Sequence variants of a minibinder against thioredoxin

The target was thioredoxin, with the sequence: MSNHADVLTLTAATFQQEVLESDLPVLVDFWAAWCGPCRMVSPIVEAIAEEFAGRVKVAKLNIDDHAQIATRYSIQAIPTLLFFQDGHLVDQAVGVTAKPKLVTKINRLLQRAPQQTAS

The starting design was a 65-residue minibinder: PSLKELRRNKKKHDRLQSINNKIYAKIFKARMSGKKPSKKLLKRAKRWDKILYKQLKYLERLYAQ

This is the structural model for those sequences.
């Protein structure tokens, strides 16, 4: 069970502003309390939120409380991670995905800003 | 860990994840239809959750080496 400050709890009312209108790429964890594997994903998502703080917004949405959002994005299994950039769904990961694979997906999104300079 | 060992365990994780996904897809479908998943399905889910969790933790230890 996670209470990590870096992972934003979404509602249907805040989804537009926090996800679709975000200046940062957004990773959204779709979960439910009855979902055992969702608890395996929580620490992975928390680690990502910490590692990419300021570069990626990480959020979660409870599908039992906000089914209309899950329906909008055709969620058919959980956990499901959806990746948003510039107001668009651009990638997904279904099931329990190990951190290195998620990091690879995130780095692909971030490389769309080619002005990154090594110091 | 050898690249061979890491590849084997990534493949094993993928197989276990596929089984777990199928179970939770059925649970998800029942709940979205307003139905209660059967006790048998929920028991199967708990059993495969444990198996998947153990494999995930082993894979994470391999990555940490």
């Amino acid at each position: 069970m996670s209470n990590h400050a870096d992972v934003l709890t979404l509602t249907a009312a805040t989804f537009q502003q926090e996800v679709l209108e975000s200046d940062l790429p957004v990773l959204v964890d779709f979960w439910a309390a009855w979902c055992g594997p969702c608890r395996m994903v929580s620490p992975i998502v928390e680690a990502i939120a910490e590692e990419f703080a300021g570069r990626v917004k990480v959020a979660k949405l409870n599908i039992d409380d906000h089914a209309q959002i899950a329906t909008r994005y055709s969620i058919q299994a959980i956990p499901t991670l959806l990746f948003f950039q510039d107001g668009h769904l651009v990638d997904q990961a279904v099931g329990v995905t190990a951190k290195p694979k998620l990091v690879t997906k995130i780095n692909r999104l971030l490389q769309r800003a080619p002005q990154q300079t090594a110091s | 860990p050898s690249l061979k060992e890491l590849r084997r365990n990534k493949k094993k994780h993928d197989r276990l994840q596929s089984i777990n996904n199928k179970i939770y897809a059925k649970i998800f479908k029942a709940r979205m239809s307003g139905k209660k998943p059967s006790k048998k399905l929920l028991k199967r889910a708990k059993r495969w959750d444990k198996i998947l969790y153990k494999q995930l933790k082993y894979l994470e230890r391999l990555y940490a080496q």

All structures and effects on binding described here were computed, and none was measured.

The first round made the replacement Y63V in the binder's second helix, and the variant was predicted to bind more weakly than the starting design. Tyr63 had rested against the target's Pro100, and valine may be too short to reproduce that ring-on-ring contact. The variant could not be placed reliably on the target, however, so its contacts were unknown. The starting design remained the template, the best design so far and the basis for the next variant.

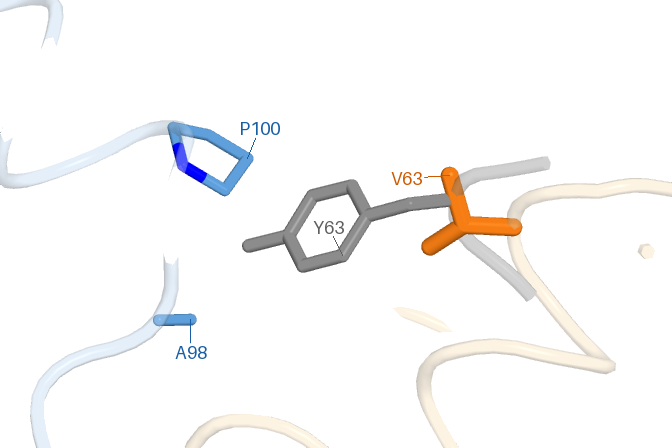
Y63V laid onto the earlier design's pose, with the old side chain in gray, the new one in orange and the target's Ala98 and Pro100 in blue. In every panel, a dashed line is a polar contact in that particular model; the text counts only contacts that most of the models share.

With K10E, in the first helix, the binder was predicted to bind far more tightly. Lys10 had made no lasting contact, whereas Glu10 lay against the target's Lys101. Exchanging a positive charge for a negative one near a lysine plausibly turned repulsion into attraction. This variant became the template.

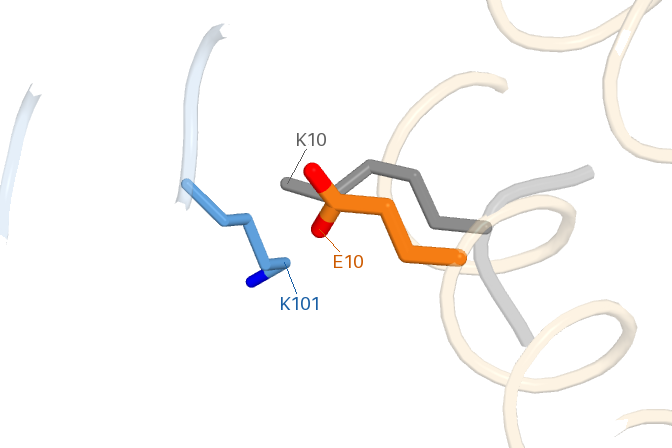
The K10E replacement beside the target's Lys101.

The third round introduced N20W into the first helix, and the design was predicted to bind far more weakly. Asn20 had only grazed the target's Pro37, while tryptophan lay against Pro37, Pro79 and Gly95. Elsewhere, binder Asp14 gained a salt bridge to target Lys101, but the binder's Glu10 and Leu52 lost their respective contacts with the target's Lys101 and Met40. The bulky ring may have made its own contacts at the cost of disturbing the wider fit. Asn20 was retained.

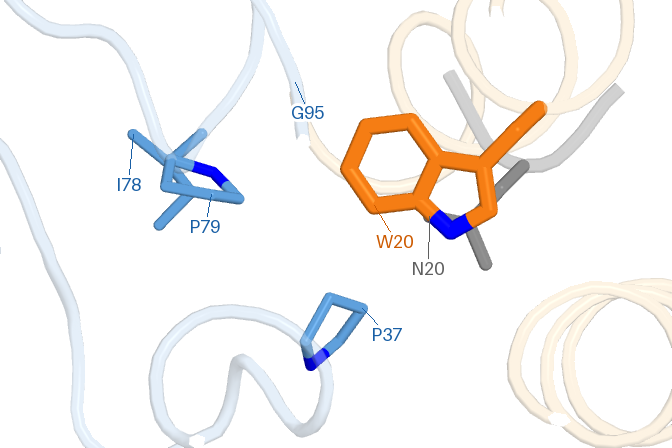
N20W among the target's Pro37, Ile78, Pro79 and Gly95.

Y24W, one turn further along, gave a design predicted to bind more tightly. Tyr24 had contacted the target's Cys35 and Pro37 and formed a hydrogen bond to the backbone of Gly36. Tryptophan gave up that bond but covered the whole stretch from Trp34 to Pro37, at thioredoxin's active site, and the broader cover may have accounted for the gain. The target's Lys101 also exchanged its contact with binder Glu10 for a salt bridge to Asp14, while the binder's Gln17 and Asp49 stopped packing against target Val96 and Pro37, respectively. Y24W joined K10E in the template.

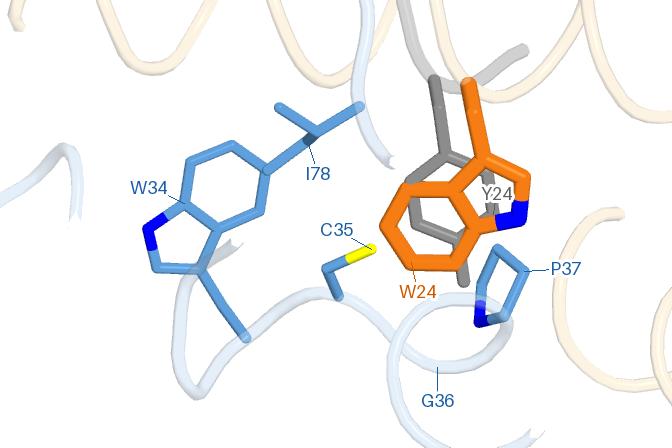
Y24W with the target's Trp34, Cys35, Gly36, Pro37 and Ile78.

The fifth round combined N20W with F28T, and this pair was predicted to bind far more weakly than the template. Trp20 again reached the target's Pro37, Pro79 and Gly95. Phe28, in the first helix, had occupied a largely hydrophobic target patch formed by Ile63 and the loop from Ile75 to Ile78. Threonine touched Trp34, Gln76 and Ala77 there and hydrogen-bonded to the Ile78 backbone, but no longer reached Ile63 or Ile75. Since N20W had been harmful alone, the loss could not be assigned to F28T, and neither replacement was kept.

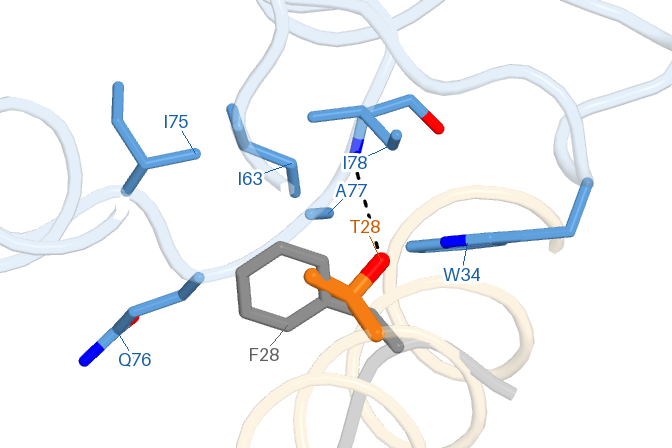
F28T, from the pair with N20W, with the target's Trp34, Ile63 and Ile75 to Ile78.

A variant carrying D49H, in the second helix, was predicted to bind far more weakly. Asp49 had touched the target's Met40, and histidine kept that contact and added Gly36, while binder Gln17 regained its packing against target Val96. These contacts did not explain the loss, although the greater bulk or the missing negative charge may have mattered. The template was unchanged.

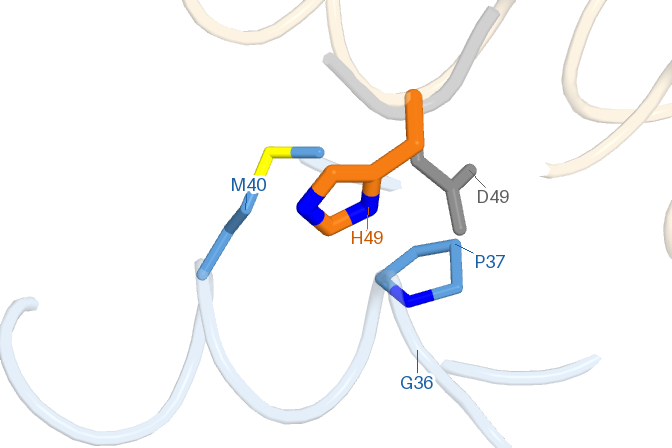
D49H near the target's Gly36, Pro37 and Met40.

In the seventh round, W24T produced a binder predicted to bind more weakly. Where tryptophan had covered the target's Trp34 to Pro37, the small threonine merely brushed Pro37, Ala77 and Ile78. Earlier contacts of the binder's Glu10, Gln17 and Asp49 returned, but Asp49 lost the target's Met40. The shifts apparently did not make up for the missing ring, and Trp24 stayed.

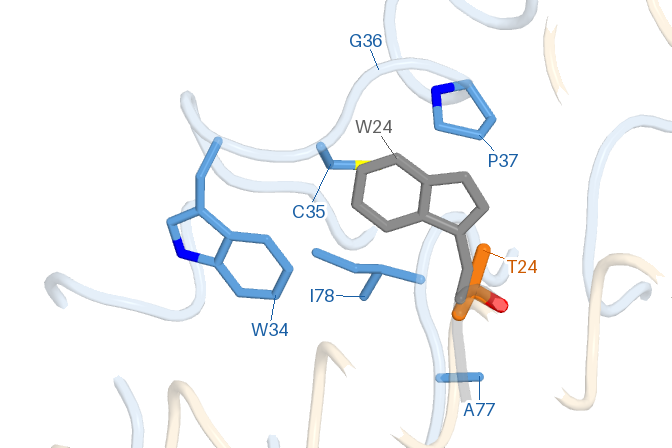
W24T with the target's Trp34 to Pro37, Ala77 and Ile78.

Q17F and F28N were then made together, and the resulting design was predicted to bind far more weakly. In the template, Gln17 had hydrogen-bonded to the backbone of the target's Val96, and Phe28 had filled the isoleucine-rich patch. A phenylalanine side chain cannot make that bond, and asparagine is a poor match for a nonpolar surface, so either change could have been costly. No dependable model of the complex emerged to show what had happened, and both were set aside.

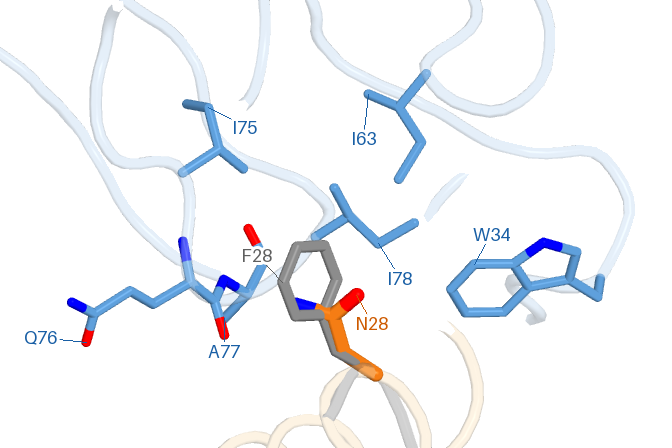
F28N, from the pair with Q17F, laid onto the earlier design's pose beside the target's Trp34, Ile63 and Ile75 to Ile78.

The ninth round paired F28T with L52Y, giving a variant predicted to bind more weakly. Thr28 again bonded to the backbone of the target's Ile78 and left Ile63 and Ile75 behind. In the second helix, Tyr52 preserved the leucine's contact with target Val96 and added a hydrogen bond to its backbone. The binder's His13 lost its own bond to Val96 and met target Lys101, while binder Gln17 gained a bond to the backbone of target Val94. The new hydrogen bonds may not have repaid the lost hydrophobic packing, but the two replacements could not be judged separately. Neither was carried forward.

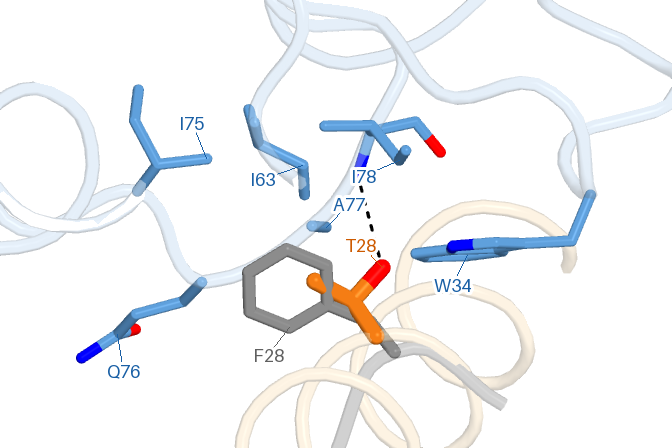
F28T, from the pair with L52Y, with the target's Trp34, Ile63 and Ile75 to Ile78.

After the replacement W24L, the design was predicted to bind far more weakly, and it was discarded. Of the target residues that tryptophan had covered, leucine held only Pro37. The salt bridge from binder Asp14 to target Lys101 also disappeared, as did the contact between binder Asp49 and target Met40, despite some added packing on the target's Pro37 and Val96. Leucine fared worse than the smaller threonine, which suggested that size and hydrophobicity alone did not govern this position.

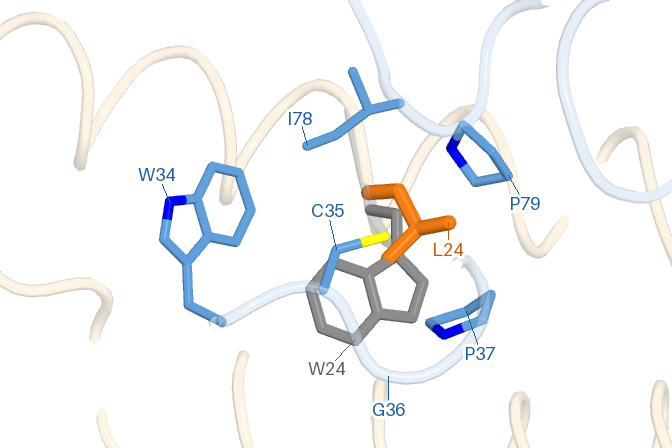
W24L with the target's Trp34 to Pro37, Ile78 and Pro79.

The eleventh round brought Q17S and W24E together, and the variant was predicted to bind more tightly. Ser17 maintained the hydrogen bond to the target's Val96 backbone with a shorter side chain, while Glu24 kept only Pro37 from the tryptophan's footprint. Elsewhere, the binder's Asn20 and Asp49 settled against target Pro37, and its Asn21 against target Gly95. The first helix may have seated more closely, offsetting the loss of the ring, and the Asp14 salt bridge survived as it had not with leucine. Neither replacement was tested alone, so the gain belonged to the pair, and both entered the template.

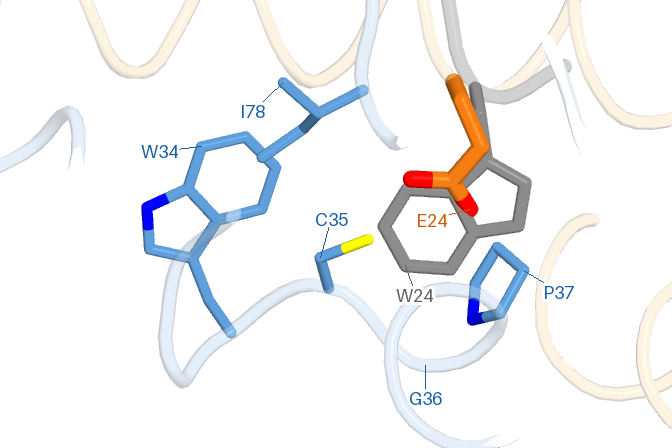
W24E, from the pair with Q17S, with the target's Trp34 to Pro37 and Ile78.

D14E combined with D49T left the predicted binding essentially unchanged. Glu14 formed the same salt bridge to the target's Lys101 as aspartate had, and Thr49 kept the contact with target Pro37 while losing Met40. Either acidic side chain seemed able to reach the lysine, although opposing effects of the two replacements could not be excluded. The template kept both aspartates.

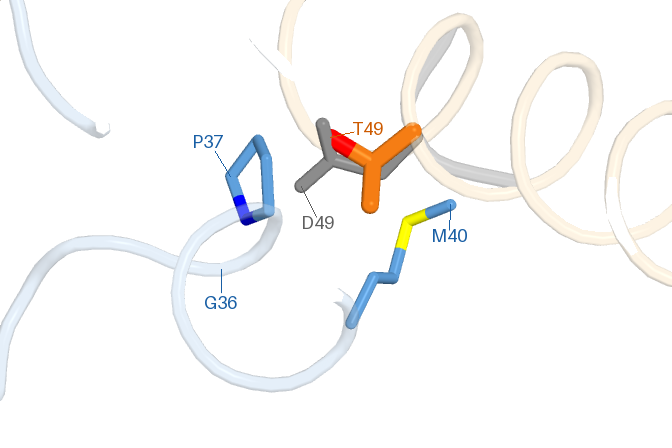
D49T, from the pair with D14E, near the target's Gly36, Pro37 and Met40.

The thirteenth round tested A25E in the first helix, and the design was predicted to bind about as tightly as the template. Alanine and glutamate alike only skirted the target's Gln76 and Ala77. The added charge presumably found no partner at this edge of the interface, and Ala25 was retained.

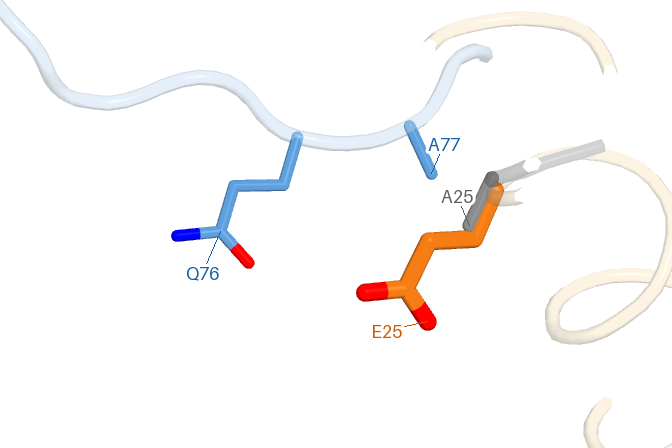
A25E beside the target's Gln76 and Ala77.

Predicted binding was also much the same with R31M. Both arginine and methionine leaned from the first helix onto the target's Trp34, which suggested that the contact relied on a long, flexible side chain more than on a positive charge. Arg31 stayed in the template.

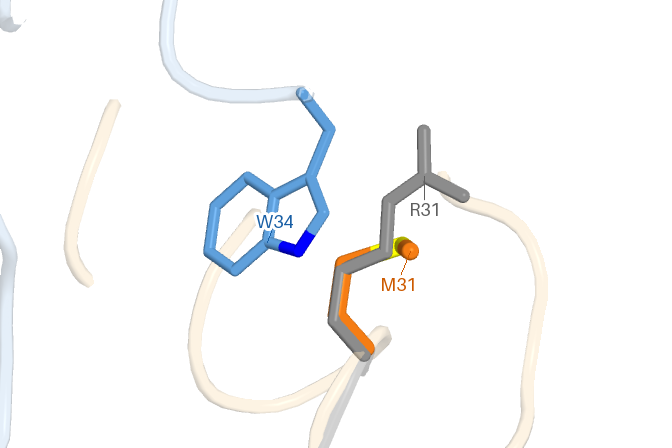
R31M beside the target's Trp34.

In the fifteenth round, L52Q yielded a variant predicted to bind more weakly. Glutamine reached the same target residues as leucine, Met40 and Val96, but placed a polar amide against their nonpolar side chains, probably a poorer match. The binder's Asn20 and Asn21 also lost their respective contacts with the target's Pro37 and Gly95. Leu52 was kept.

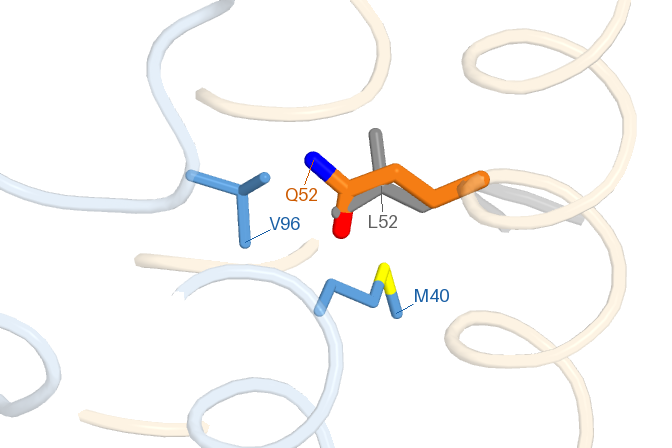
L52Q with the target's Met40 and Val96.

With S17A, the design was predicted to bind neither appreciably more tightly nor more weakly. Alanine lacked the serine's hydrogen bond to the backbone of the target's Val96 and made only glancing contact with that residue. The bond therefore appeared to contribute little on balance, and the template was left as it was.

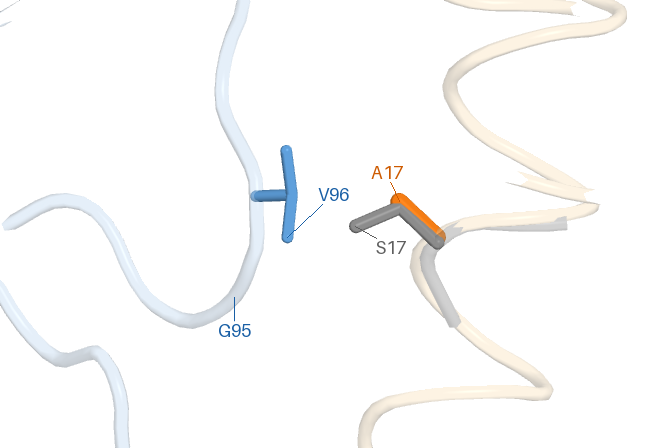
S17A near the target's Gly95 and Val96.

The best design overall came from the eleventh round and differed from the start by K10E, Q17S and Y24E. It was predicted to bind far more tightly than the starting design, and its interface was modelled with confidence. Its sequence was: PSLKELRRNEKKHDRLSSINNKIEAKIFKARMSGKKPSKKLLKRAKRWDKILYKQLKYLERLYAQ

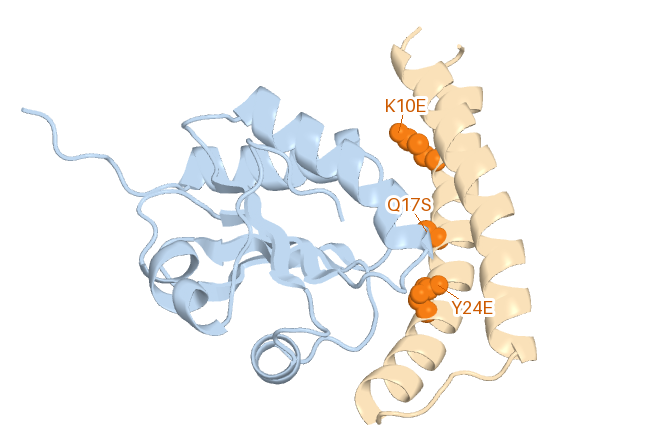
The whole final complex, with the target in pale blue, the binder in pale orange and the side chains that differ from the start as orange spheres.

Taken together, the predictions favored a binder that covered the target's exposed hydrophobic surfaces and offered acidic side chains to its Lys101. The binder's Phe28 spanned the target's Trp34, Ile63 and Ile75 to Ile78, and every variant with a small polar residue there fared worse, though each carried a second replacement. Nonpolar Leu52 was preferred to glutamine against the target's Met40 and Val96, and aromatic Tyr63 to valine against its Pro100. Near the target's lysine, glutamate was much preferred to lysine at binder position 10, and either acid made the salt bridge from position 14. The binder's His13, Ile27 and Tyr53 also met the target, at the Val96 backbone, Trp34 and Met40 respectively, but were never varied.

At binder position 24, the predictions favored tryptophan while position 17 was glutamine, and favored still more the combination of glutamate with a small serine or alanine at 17. Positions 25 and 31 tolerated the replacements tried. The choices to avoid were tryptophan at 20, threonine or leucine at 24, and histidine at 49. Trp20 and His49 each touched more of the target yet greatly weakened predicted binding, so added contact was no guarantee of a better design.